Nanobody design against peptide-methionine (R)-S-oxide reductase

The target is a eukaryotic peptide-methionine (R)-S-oxide reductase.

Target sequence: MASNPIPVEKSEEEWRAILSPEQFHILRQKGTEPKGTGHYDKFYDEGVYKCAGCGTPLYKSTTKFDSGCGWPAFFEGLPGTINRSPDPDGRRTEITCAACGGHLGHVFKGEGHPVPTDERHCVNSVSIKFVPAP

Starting nanobody, numbered sequentially along its chain: QVQLQESGGGLVQAGGSLRLSCAASGSSFRILVAGWYRQAPGKEREFVATIFSDGRTSYADSVKGRFTISRDNAKNTVYLQMNSLKPEDTAVYYCAVLVRSLEEGGRNKPYWGQGTQVTVSS

Predicted starting complex, target first:
Amino acid sequence: MASNPIPVEKSEEEWRAILSPEQFHILRQKGTEPKGTGHYDKFYDEGVYKCAGCGTPLYKSTTKFDSGCGWPAFFEGLPGTINRSPDPDGRRTEITCAACGGHLGHVFKGEGHPVPTDERHCVNSVSIKFVPAP
Amino acid sequence: QVQLQESGGGLVQAGGSLRLSCAASGSSFRILVAGWYRQAPGKEREFVATIFSDGRTSYADSVKGRFTISRDNAKNTVYLQMNSLKPEDTAVYYCAVLVRSLEEGGRNKPYWGQGTQVTVSS
């Protein structure tokens, strides 16, 4: 039976030692890459996107879609891999890697896209790393 | 550039069956994900069923055991077999697909169909 990903817990210093400054800013300090600048914004190769911090598989390429928003968009994460929490101001819902808590971006619901979940996981390219299909 | 045409709707007695078809046409593409949605008068559009390119399916609880989604990749056509129909299944049914363009630089683009009416009388 499938299970949730194994937790990955590291101190702030441990994260700084393994992440680039940009990755740390995005994944650990909840930064957002500028619109339209991310490596994966217009990237549609077949494969899997893993958390750039801990390597947990998060999204399949088959859930990536062109939403027109300027960031990579997915309609569904792999089971048990994406946590959600409201932002402190209550306006948006943050999505994080369930294993390490790394900031991925935000999820938007009910926008009327013809995708199964009617969700858009708006994800920073810096937060993920693509692995090509075998 | 991809167009969807639903067919197979109509009027049917409760307990009856219908098979919906959604034919996709256009230049060089592959269907990654397809689904059926429905909208009854005065209600929001709701999810019915989805099928992925690897064959995985998912269904709304209200239709499990009665509806079956399938696909014929050679014909770029998606089907919804609806059995044991109930009056509450009455709605306009919409096909939706996420397609991968096979042209250089292609993206994954989602499309809606135009809809087909299903009416189930008691």

All structures and binding outcomes here are predictions from modeled complexes, not measurements.

Problem: How does the starting binder, the first baseline, respond to two CDR3 substitutions, R to W at position 107 and K to H at position 109?

Solution: Predicted affinity falls sharply. In the baseline, R107 lies against target K42 and Y44 and forms a salt bridge with target D66, which K109 only grazes. The variant has no reliable modeled pose. Losing the salt bridge may contribute, but the two substitutions cannot be judged separately.

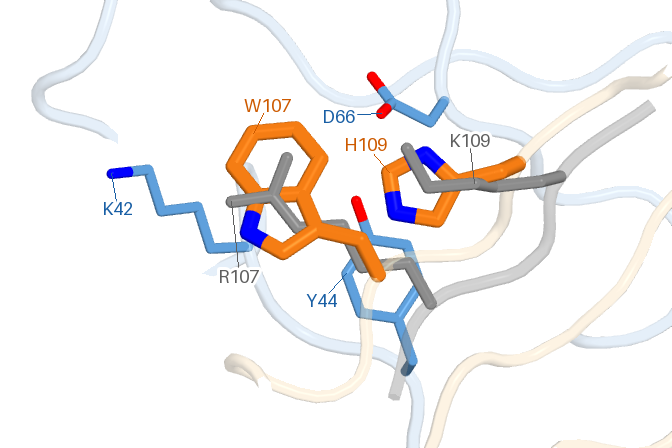
R to W at position 107 and K to H at position 109 near target K42, Y44 and D66, with old side chains gray, new ones orange and target residues blue. Each close-up shows one of several predicted models, with close polar atoms joined by dashes; some don't hold up in repeat predictions, and the text doesn't count them.

Problem: What follows from N to I at position 108, in CDR3?

Solution: The variant ranks far worse. Binder N108 rests against target Y44, hydrogen bonds to the backbone of target S61 and K64, and pairs backbone to backbone with target D66. Isoleucine's side chain cannot form hydrogen bonds, which probably explains why no convincing complex emerges.

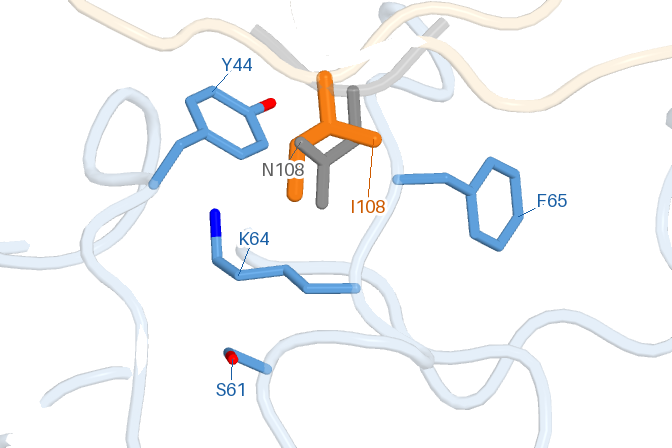
N to I at position 108, with target Y44, S61, K64 and F65.

Problem: How does R to V at position 100, also in CDR3, fare?

Solution: It is predicted to diminish binding greatly. Binder R100 lies along target Y44 and hydrogen bonds to its backbone. Valine is short and nonpolar, so it presumably cannot replace that link, and the variant's placement becomes uncertain.

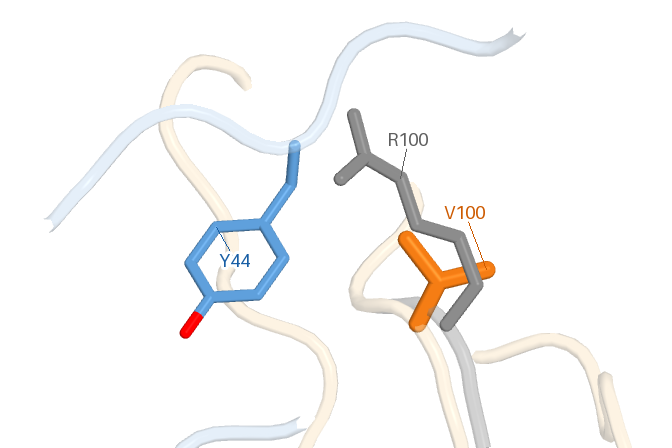
R to V at position 100, beside target Y44.

Problem: What happens when CDR3 takes G to A at position 106 and P to I at position 110?

Solution: Predicted affinity falls steeply. Binder G106 only brushes target Y44, while P110 sits against target P114. The variant yields no dependable pose. Both glycine and proline influence backbone shape, so either substitution could disturb the loop.

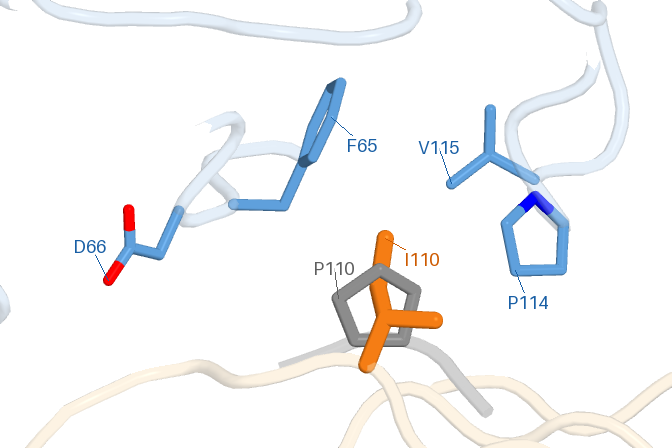
P to I at position 110, with target F65, D66, P114 and V115.

Problem: At the start of CDR3, what is the effect of A to R at position 96 with V to L at position 97?

Solution: This pair ranks much worse. Binder A96 nestles against target P114, which V97 scarcely reaches. A long, charged arginine may fit poorly beside that nonpolar ring, although there is no trustworthy pose to confirm it.

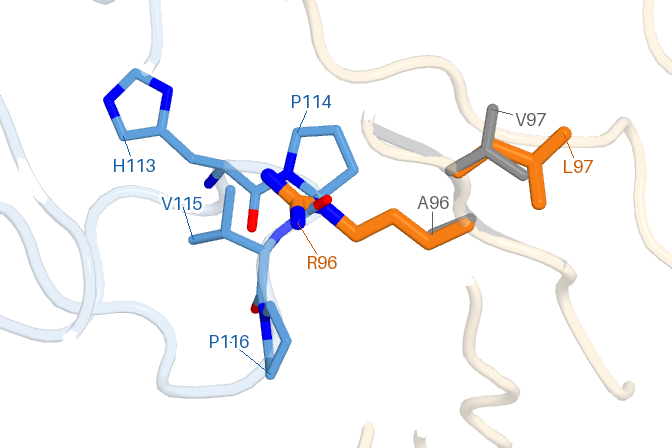
A to R at position 96 and V to L at position 97, overlaid on the baseline pose beside target H113, P114, V115 and P116.

Problem: What does R to V at position 107 in CDR3 do alone?

Solution: It is predicted to diminish binding. Valine keeps contact with target Y44 but loses the packing against target K42 and the salt bridge to target D66. Those interactions apparently outweigh both the removal of a like charge near K42 and a new salt bridge from binder R100 to target E46.

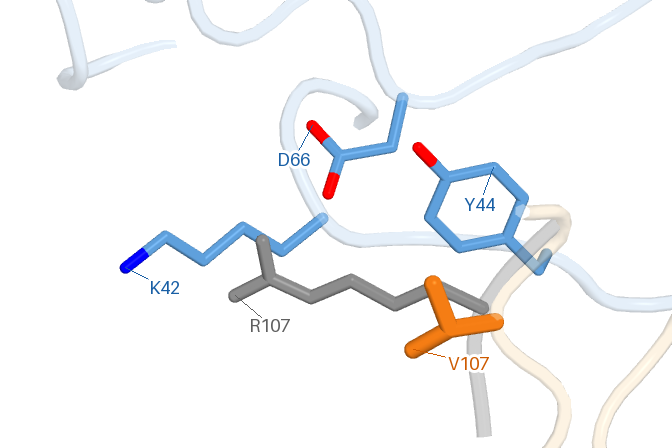
R to V at position 107, with target K42, Y44 and D66.

Problem: Where does V to F at position 97, in CDR3, rank?

Solution: It ranks about level with the baseline and is not kept. Binder V97 has only a marginal contact with target P114, and phenylalanine makes no lasting contact, suggesting that this side chain contributes little to the interface.

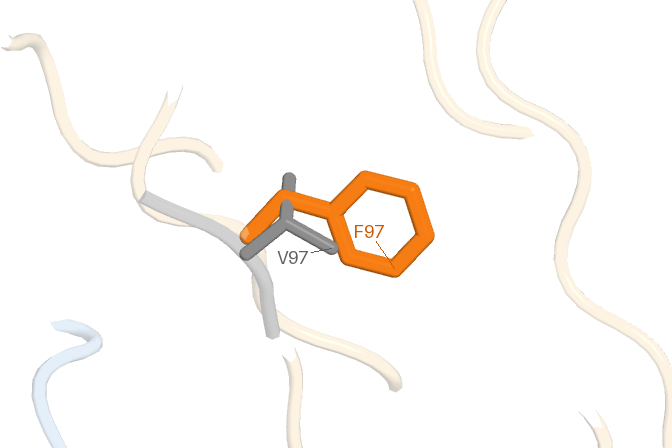
V to F at position 97, with no target residue close enough to show.

Problem: What comes of combining K to H at position 109 and P to Y at position 110 in CDR3?

Solution: The combination is predicted to diminish binding severely. In the baseline, K109 skims target D66 and P110 meets target P114, whereas the variant cannot be placed with confidence. Tyrosine may be too bulky here, though a role for histidine cannot be excluded.

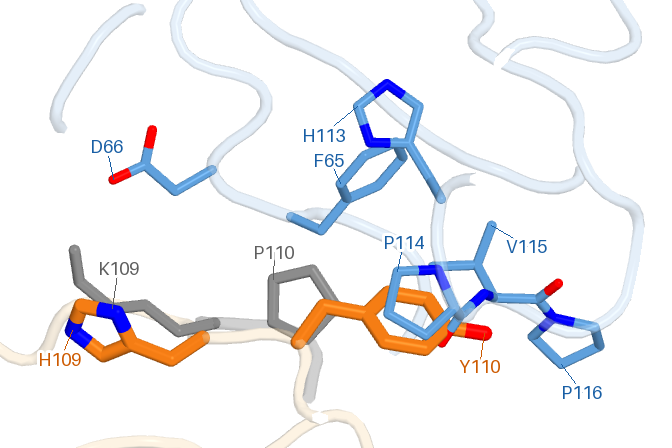
K to H at position 109 and P to Y at position 110, overlaid on the baseline pose near target F65, D66 and P114.

Problem: How does S to I at position 53, in CDR2, affect the design?

Solution: Predicted affinity rises, and this variant becomes the baseline. Neither serine nor isoleucine holds a steady contact with the target, but binder framework residue W112 gains packing against target H113. The benefit may be indirect, since contacts at position 53 do not explain it.

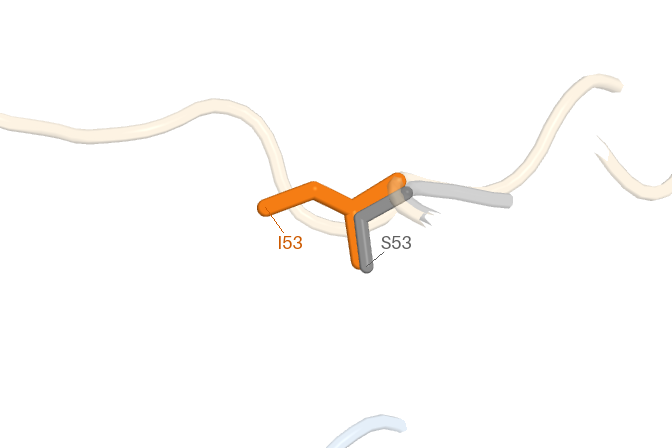
S to I at position 53, with no target residue near enough to draw.

Problem: With I53 in place, what results from L to H at position 32 in CDR1 and K to W at position 109 in CDR3?

Solution: The variant ranks far worse. Binder L32 and K109 make only glancing contacts, with target T62 and D66 respectively, yet replacing them leaves no credible pose. Such light contacts do not account for so large an effect.

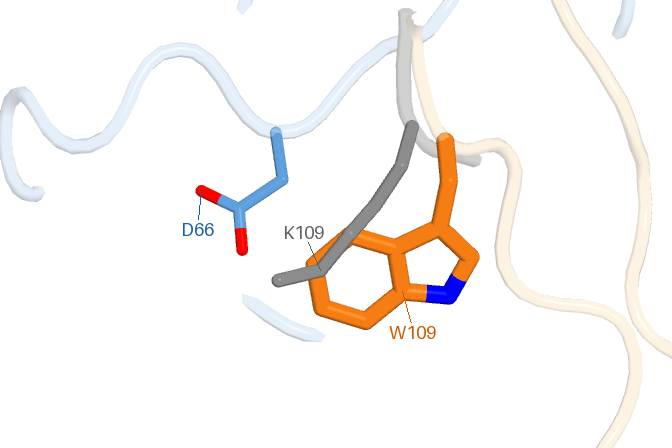
K to W at position 109, beside target D66.

Problem: How do A to L at position 96 and G to N at position 106, both in CDR3, perform together?

Solution: Predicted affinity falls. Leucine reaches target V115 as well as P114, while asparagine, like glycine, hardly touches target Y44. Binder framework residue Y37 shifts its hydrogen bond from the backbone of target V115 to that of P116. The larger leucine may nudge the interface out of register, though it is not tested alone.

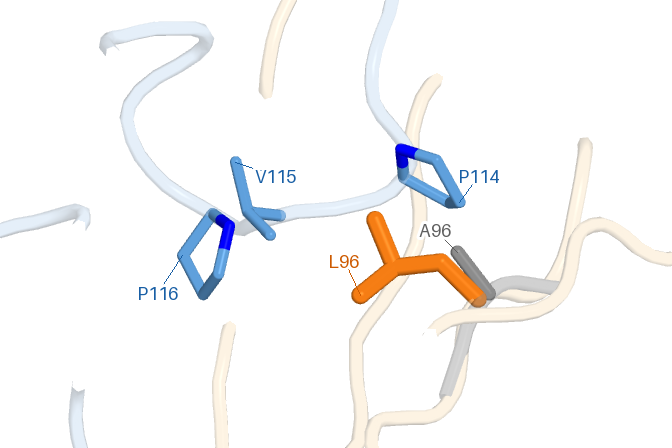
A to L at position 96, with target P114, V115 and P116.

Problem: What is the outcome of E to A at position 103, in CDR3?

Solution: Predicted affinity is essentially unchanged, so the baseline keeps E103. Neither residue engages the target consistently. Binder R107 loses its packing against target D66, with no evident cost.

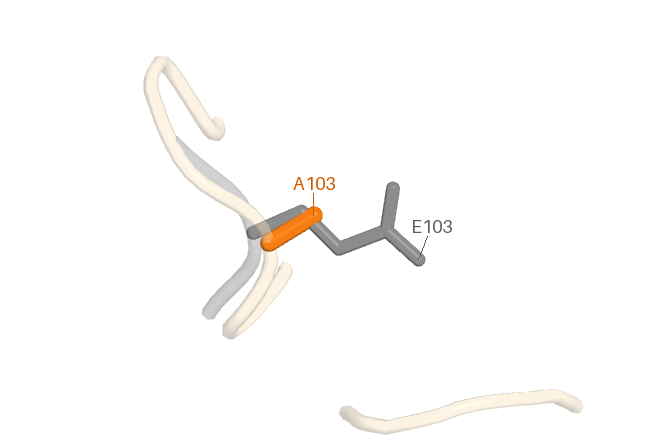
E to A at position 103, with no target residue within drawing range.

Problem: What if T to I at position 50 in CDR2 accompanies R to N at position 100 in CDR3?

Solution: The pair is predicted to diminish binding strongly. In the baseline, T50 contacts target P116 and R100 hydrogen bonds to the backbone of target Y44. The variant's pose is unresolved. Asparagine, like valine earlier, may lack arginine's reach, but the substitution at position 50 could also contribute.

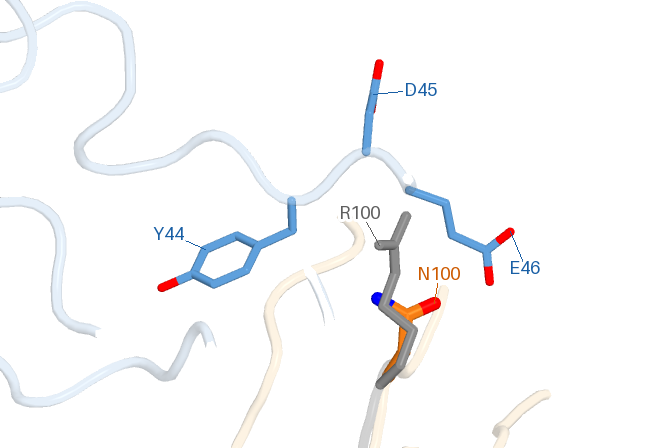
R to N at position 100, with target Y44, D45 and E46.

Problem: In CDR1, how do R to F at position 30 and V to A at position 33 compare with the baseline?

Solution: Together they rank much worse. In this baseline, R30 forms a salt bridge with target E46, and V33 fits against target F75 and P116. No reliable complex is modeled for the variant, which could reflect the lost charge, the reduced nonpolar surface or both.

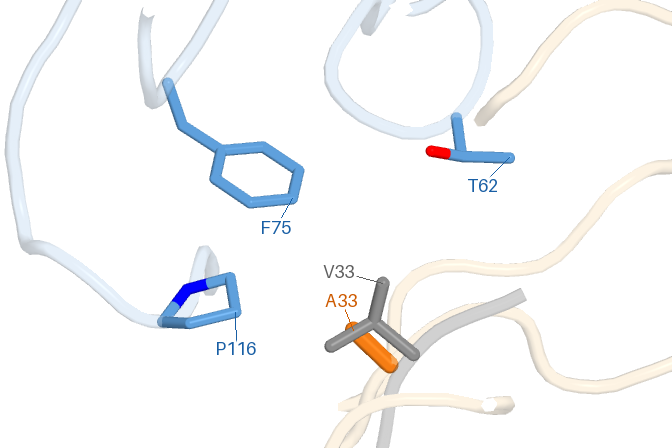
V to A at position 33, with target T62, F75 and P116.

Problem: What happens with F to Y at position 52 in CDR2 and P to G at position 110 in CDR3?

Solution: The pair is predicted to boost binding, and both substitutions join the baseline. Tyrosine preserves the aromatic packing against target F75 and adds a hydrogen bond to target E76, presumably through its hydroxyl. Glycine gives up proline's packing against target F65 and P114, now only brushing the latter. The new hydrogen bond is a plausible cause, but glycine might also relax the loop, and neither substitution is tested alone.

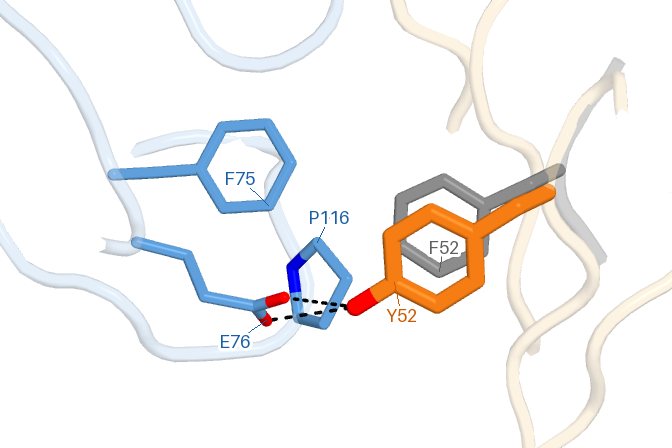
F to Y at position 52, with target F75, E76 and P116.

The best design overall carries F to Y at position 52, S to I at position 53 and P to G at position 110. It ranks far better than the starting nanobody, and its interface is predicted with confidence.

Final sequence: QVQLQESGGGLVQAGGSLRLSCAASGSSFRILVAGWYRQAPGKEREFVATIYIDGRTSYADSVKGRFTISRDNAKNTVYLQMNSLKPEDTAVYYCAVLVRSLEEGGRNKGYWGQGTQVTVSS

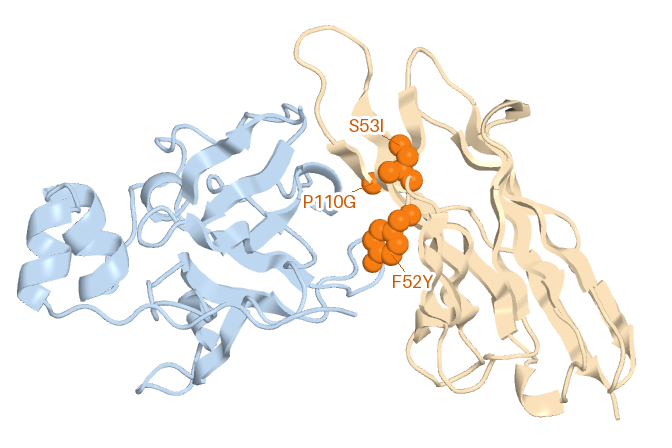
The whole final complex, with the target pale blue, the binder pale orange and the side chains that differ from the start as orange spheres.

For this target, the predictions favor a binder with polar anchors in CDR3. Binder R100 offers a long hydrogen bond donor to the backbone of target Y44, R107 a positive charge to target D66, and N108 an amide to the backbone of target S61 and K64. Replacing any one with a branched nonpolar residue lowers predicted affinity.

They also favor close packing over target F65, F75, P114 and P116, supplied by nonpolar V33 and L98, compact T50 and A96, and the framework aromatics F47 and W112 of the binder. Binder Y37 and W112 add hydrogen bonds to the target backbone, while Y52 and R56 meet target E76 with a hydrogen bond and a salt bridge. Isoleucine is preferred at binder position 53 despite making no steady contact.

Larger side chains at binder positions 96 and 110 look best avoided, as do replacements of R30, L32, V33, T50, G106 and K109, although these cautions rest only on paired substitutions.